# Side-chain substitutions in a nanobody against a protein adenylyltransferase

The target was a protein adenylyltransferase from Methanocorpusculum sp., possibly a single domain of it: MRDHVLSLLAEHIQEIRTRFGIDTLQLFGSVSRGEDTPLSDIDLLYTFQPGALSLEHVAGLEDYLEDLFERRVDLVSRKWINPYFRDTVLREAISV

The starting binder was a 112-residue nanobody: EVQLVESGGGLVQAGGSLRLSCVASGIIRNVNFMAWYRQPPGNERDWVATIFKERIGYADSVKGRFTVSRDNAKNTLYLQMNSLEPEDTATYYCWDFRYEIWGQGTLVTVSS

Predicted starting complex, target first:
Amino acid sequence: MRDHVLSLLAEHIQEIRTRFGIDTLQLFGSVSRGEDTPLSDIDLLYTFQPGALSLEHVAGLEDYLEDLFERRVDLVSRKWINPYFRDTVLREAISV
Amino acid sequence: EVQLVESGGGLVQAGGSLRLSCVASGIIRNVNFMAWYRQPPGNERDWVATIFKERIGYADSVKGRFTVSRDNAKNTLYLQMNSLEPEDTATYYCWDFRYEIWGQGTLVTVSS
């Protein structure tokens, strides 16, 4: 699943940046670790271009990606990962 | 419409307990990526506890006294606070990492 997800994200990343104002996108969680099941959600860390953060952009990107992957996607802010989890999450994160 | 509503704050004696609730609604469909923060009077917001999917973490100052939990059927995040100290006096906020949304806060006052 990991390589397929990364390949599709790479194919669409320019549209994602332009349409939703995304700066960076990283895969984390069970899919990034190769521990996913057929029912696993896709977990992504996002940052926005300056001034681009909005509920409309987050919700719109969530819908876009769920349609693309035909499964649940969790979009989580990279900016606000608290220090307790930051090292663990970033260690497994894979940049698109 | 308000997306996160904290409740359960109040005045309590040192050594006492309180249970805070944070009810999520609207775009927030589960409480799997949430945190509790607190802002003592005249100070910045400090991290208290986090649920990050299957991971749970606590600030050192509250470990063993505070327990974060969730009930996704009620779309609610909880903070059980035991052995409260005057230093725990603060406005407590819940926070969603996915949408970067704060609640309005609930005040906890711990008297000596």

The site on the target combined strand residues, including D43 and D74 to S77, with helical ones such as L55, E62, W80, F85 and E92, and loop residues such as F28 and N82. All structures here were computed, and every binding outcome is a prediction drawn from them rather than a measurement.

Residues are numbered sequentially along each chain, not by an antibody scheme. Each step made one substitution in the parent, meaning the best binder up to that point.

## Step 1: Y99N

The sequence containing Y99N was predicted to bind far more loosely than the parent. The CDR3 tyrosine had rested against target L55 and V58 and hydrogen-bonded to E62. With asparagine, no reliable complex emerged, so its contacts could not be read.

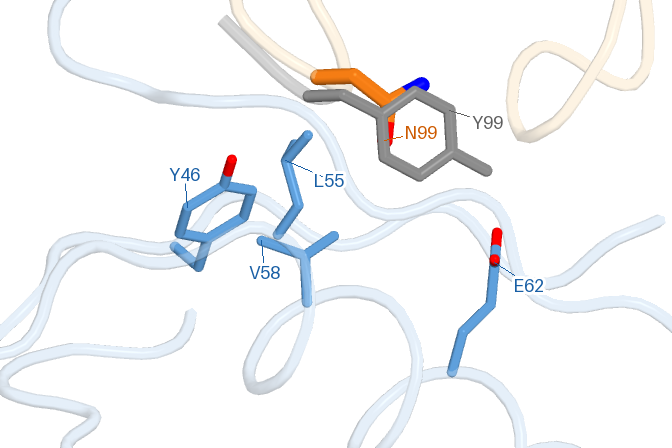
Y99N beside target Y46, L55, V58 and E62, with the old side chain gray, the new one orange and the target's residues blue. Each close-up shows one of several predicted models, with close polar atoms joined by dashes; a bond that most other predictions lack is treated as absent in the text.

## Step 2: I56V

Introduced into CDR2, I56V was neutral for predicted binding, and the parent was kept. Both side chains only grazed target Y84 and F85, so removing a methyl group probably had little to disturb.

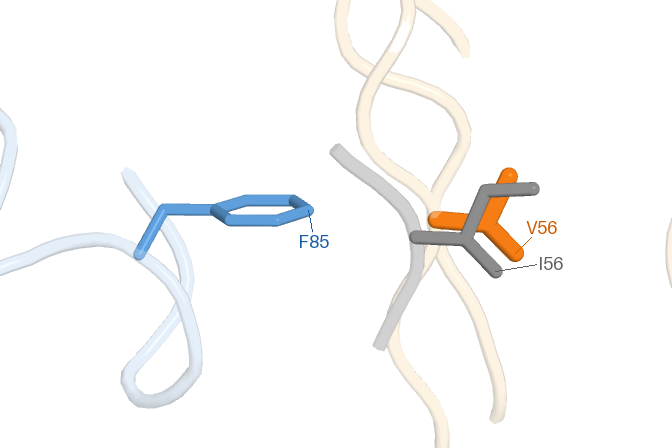
I56V near target F85.

## Step 3: G57S

The G57S variant's predicted affinity sank below the parent's. In CDR2, serine pressed against target Y84 and F85, which glycine had only brushed. The added contact did not explain the loss, though crowding or reduced backbone freedom might.

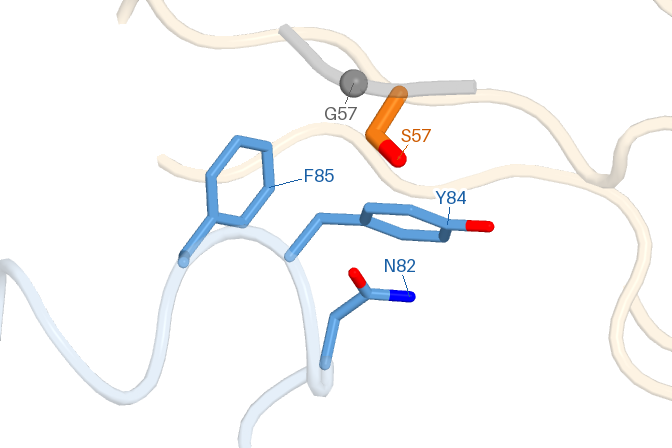
G57S with target N82, Y84 and F85.

## Step 4: F33P

Once F33P was introduced, the nanobody became a much weaker binder in the model. The CDR1 phenylalanine had lain against target D74 and V76, whereas the proline variant could not be placed with confidence. Proline removes both the aromatic ring and a backbone NH, and either might have mattered.

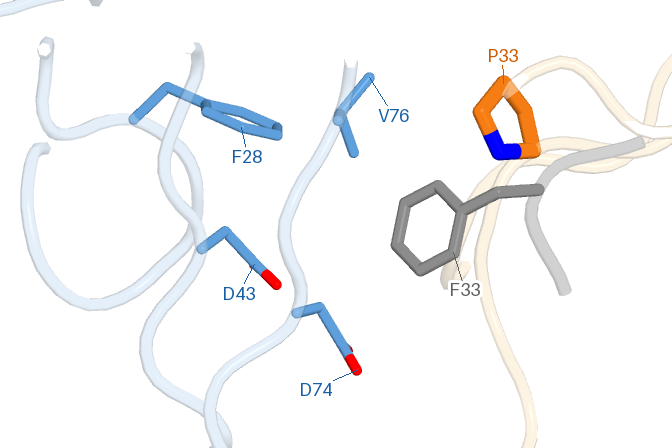
F33P with target F28, D43, D74 and V76.

## Step 5: F33Y

The sequence containing F33Y was predicted to bind far more tightly and became the parent. Tyrosine kept the packing on target D74 and V76, reached F28 and hydrogen-bonded to D43. Its hydroxyl probably suited a spot where an acidic group borders hydrophobic surface.

Elsewhere, binder E54 gained a salt bridge to target R33, while binder R55 and R98 gained packing on target V89 and D74, respectively.

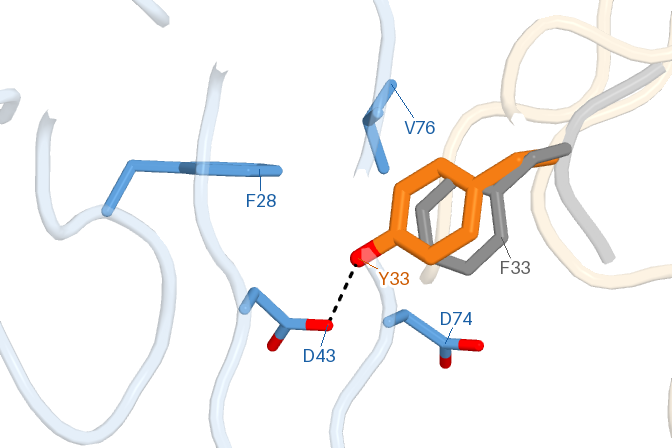
F33Y with target F28, D43, D74 and V76.

## Step 6: Y33E

Introduced into this parent, Y33E was a large setback for predicted binding and yielded no dependable complex. Glutamate gave up the ring and would have brought negative charge toward target D43 and D74, a likely source of repulsion.

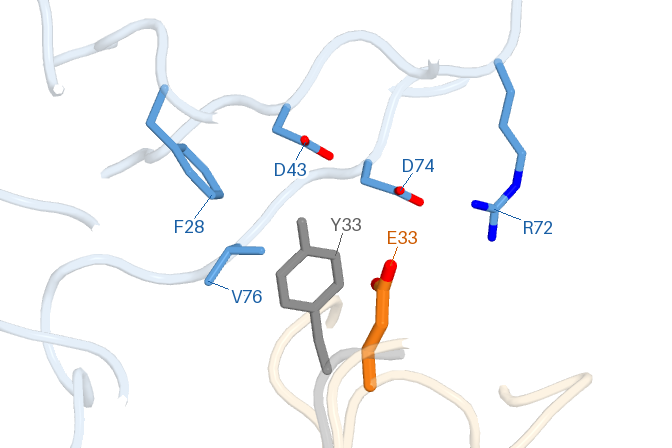
Y33E with target F28, D43, R72, D74 and V76.

## Step 7: R55S

The R55S variant's predicted affinity fell far below the parent's. Despite lying near the like-charged target R33, this CDR2 arginine had packed on target F85 and V89 and formed a salt bridge with E92. Serine kept only F85. Other losses included the bridge from binder E54 to target R33 and the packing of binder Y33 on target F28.

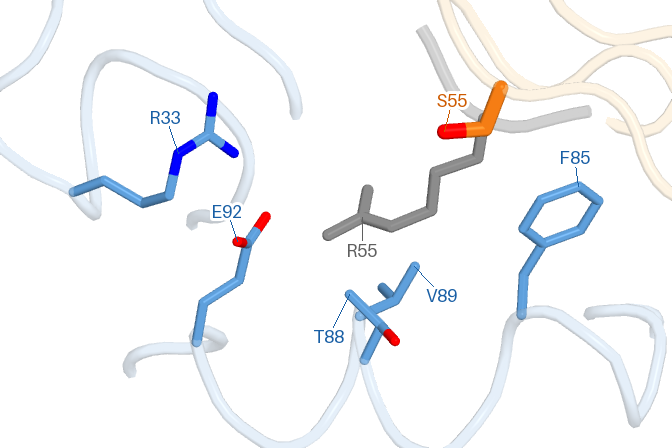
R55S with target R33, F85, T88, V89 and E92.

## Step 8: Y33H

With Y33H, the nanobody became a far weaker binder in the model, with no trustworthy placement on the target. Histidine is aromatic and can donate a hydrogen bond, but it may have been too short to span target V76, F28 and D43 as tyrosine had.

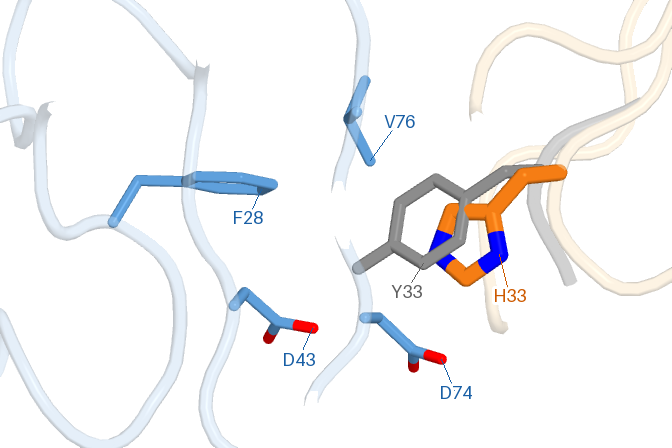
Y33H with target F28, D43, D74 and V76.

## Step 9: R55Y

The sequence containing R55Y was expected to bind much more loosely. Tyrosine lay against target F85 and T88 but lost V89 and the salt bridge to E92, and binder I27 lost touch with target L55. Bulk apparently could not replace a long, positively charged side chain.

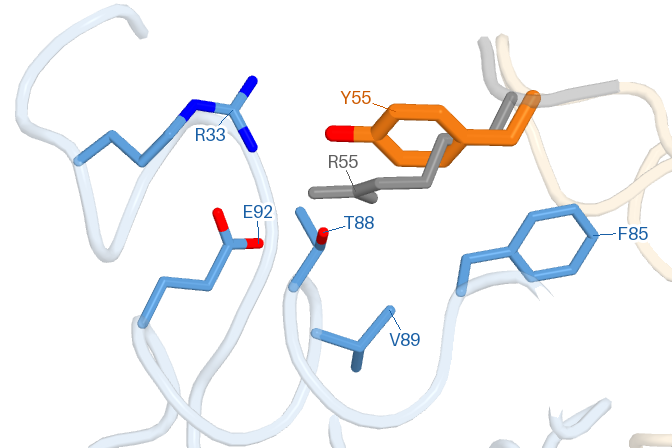
R55Y with target R33, F85, T88, V89 and E92.

## Step 10: R98K

In CDR3, R98K was a neutral change for predicted binding and was not carried forward. Lysine preserved the backbone hydrogen bond to target Y46 and the packing on D74, but lost the D74 salt bridge and contact with L75 and V76. Binder N30 gained a hydrogen bond to target D74, which may have compensated.

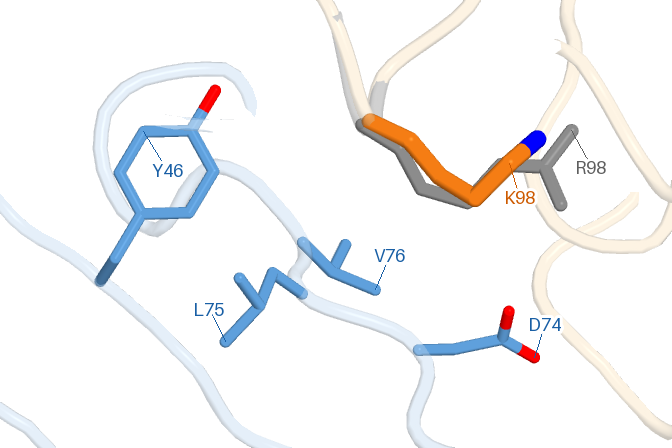
R98K with target Y46, D74, L75 and V76.

## Step 11: R55A

The R55A variant's computed affinity dropped far below the parent's. Alanine touched only target F85, and binder E54 again lost its bridge to target R33. Small, aromatic and polar replacements had all given up the pairing with target E92, suggesting that charge and reach mattered together.

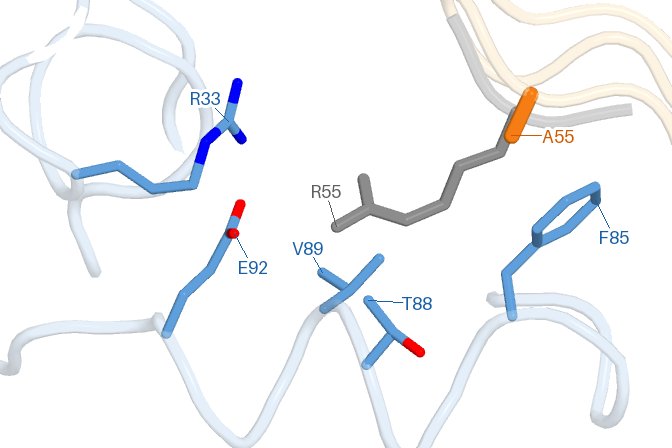
R55A with target R33, F85, T88, V89 and E92.

## Step 12: Y99N

Once Y99N was introduced into the parent carrying F33Y, the nanobody was again predicted to be a much weaker binder. This time contacts could be read: asparagine kept target L55 but lost V58 and the hydrogen bond to E62, probably for lack of length and hydrophobic surface. Binder R29 picked up target A59 and E62, and binder N30 bonded to target D74, but binder V2, R55 and R98 each lost packing.

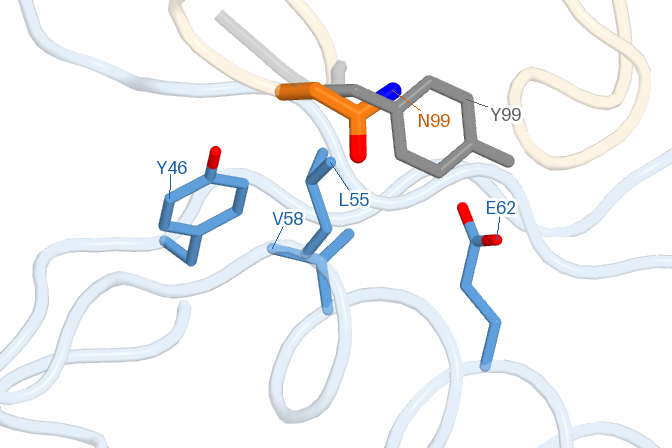
Y99N with target Y46, L55, V58 and E62.

## Step 13: T50Y

The sequence containing T50Y was predicted to bind more loosely. Both threonine and tyrosine at this CDR2 position packed on target F85. Binder K53 gained contact with target D43, but binder R55 and R98 lost their packing on target V89 and D74, so the large ring may have shifted the interface.

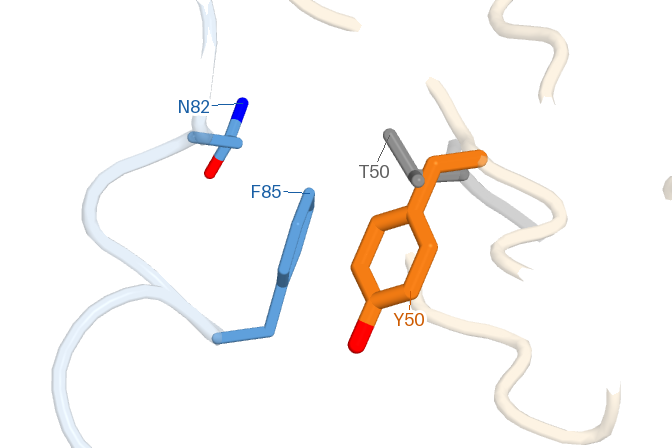
T50Y with target N82 and F85.

## Step 14: T50S

Introduced at the same position, T50S improved predicted binding, and this variant became the parent. Serine kept target F85 and hydrogen-bonded to N82, a bond that threonine had made in the starting design but not after F33Y. Binder framework residues Y37 and W47 also gained hydrogen bonds to target N82, and binder F97 packed against it. Removing threonine's methyl group plausibly let the asparagine settle among these partners.

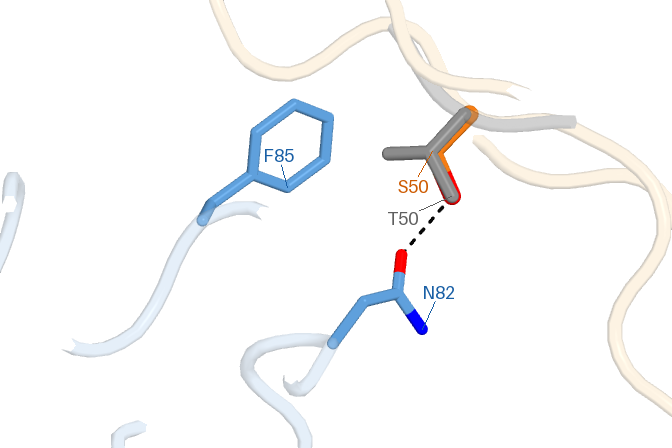
T50S with target N82 and F85.

## Step 15: S50L

The S50L variant's predicted affinity sank far below the new parent's. Leucine touched target N82 and F85, but its side chain cannot hydrogen-bond. Binder W47 lost its bond to target N82 too, while binder Y33 and F52 lost target F28 and V89, respectively. Together with T50Y, this suggested a site with little room for bulk.

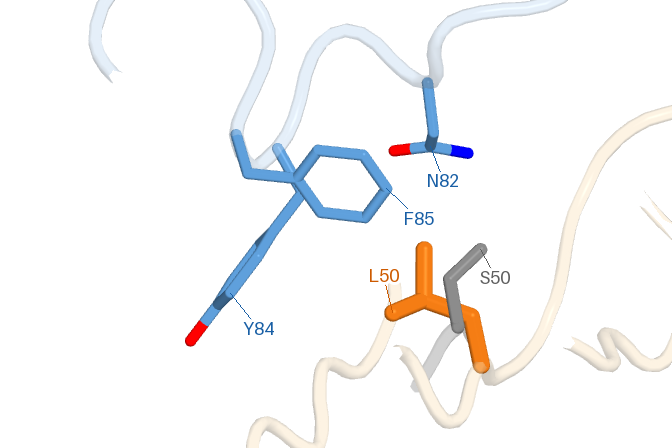
S50L with target N82, Y84 and F85.

## Step 16: R55S

When R55S was introduced alongside T50S, the nanobody became a weaker binder in the model, though by less than in step 7. Serine kept target F85 but gave up V89, the salt bridge to E92 and a hydrogen bond that arginine now made to T88. Binder K53 gained packing on target D43, while binder E54 lost its bridge to target R33.

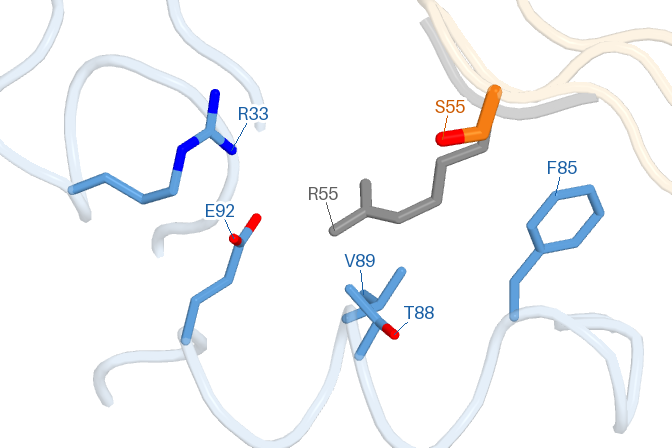
R55S with target R33, F85, T88, V89 and E92.

## Step 17: W95M

The sequence containing W95M was predicted to bind far more loosely. Both residues at this CDR3 position packed on target W80. However, binder Y37 and W47 lost their hydrogen bonds to target N82, and binder Y33 lost target F28, despite new packing by binder K53, F97 and I101. The broad, rigid indole may have supported its neighbours in a way that flexible methionine could not.

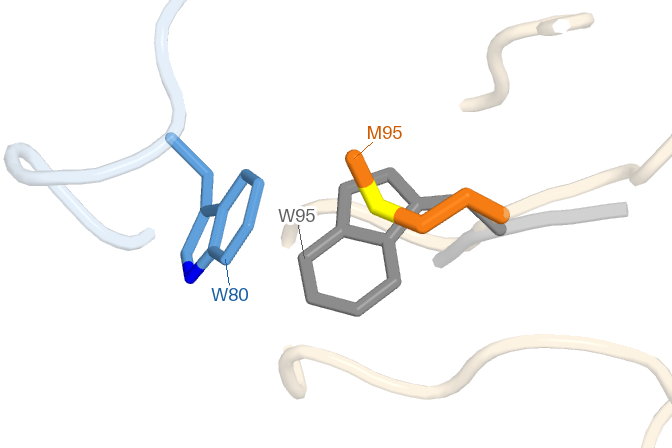
W95M with target W80.

## Step 18: Y33F

Introduced into this parent, the reversion Y33F was a large setback for predicted binding. Phenylalanine kept target D74 and V76 but lost F28 and the hydrogen bond to D43. Binder K53 gained a salt bridge to target D74, but binder Y37 and W47 lost their bonds to target N82, and binder E54 lost its bridge to target R33. Since the side chains differ only by a hydroxyl, that group appeared to steady contacts well beyond its own.

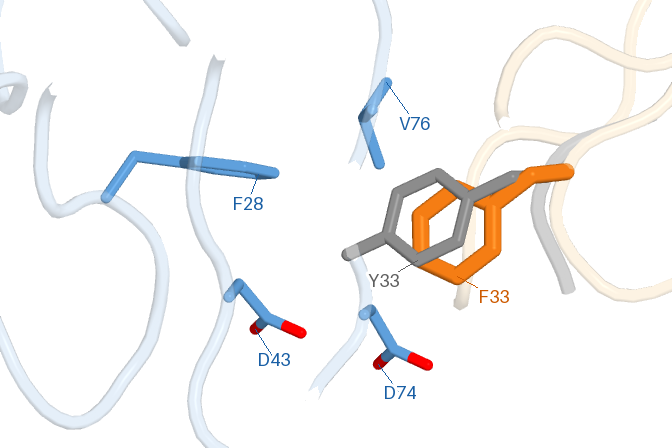
Y33F with target F28, D43, D74 and V76.

## The final design

The best design carried F33Y and T50S, had a confidently modelled interface, and was predicted to bind far better than the start: EVQLVESGGGLVQAGGSLRLSCVASGIIRNVNYMAWYRQPPGNERDWVASIFKERIGYADSVKGRFTVSRDNAKNTLYLQMNSLEPEDTATYYCWDFRYEIWGQGTLVTVSS

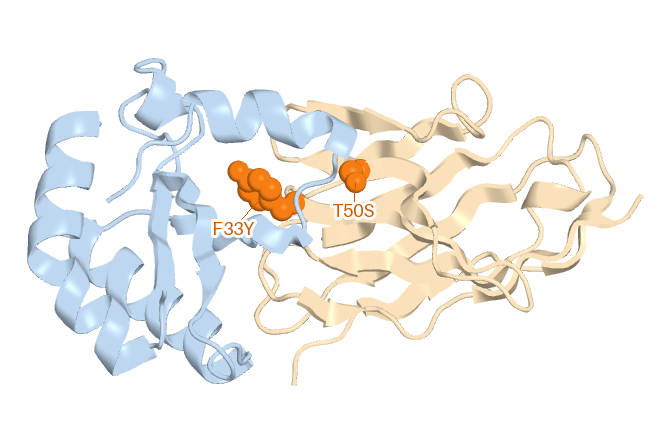
The whole final complex, with the target pale blue, the binder pale orange and the side chains that differ from the start as orange spheres.

## What this target wants from a binder

The predictions favored tyrosine at binder position 33, with a ring against target F28 and V76 and a hydroxyl for D43. At binder position 50 they favored a small hydrogen-bonding residue, serine, facing target N82. They also favored keeping binder R55 to reach target E92, binder W95 against target W80, and binder Y99 to span target L55, V58 and E62.

Binder F52, F97 and E100 made extensive modelled contacts but were never varied, so their requirements remained untested. Conservative substitutions at binder positions 56 and 98 were tolerated.

The predictions argued against the other residues tried at binder position 33, bulk at 50, losing the long cation at 55, smaller side chains at 95 and 99, and serine in place of G57.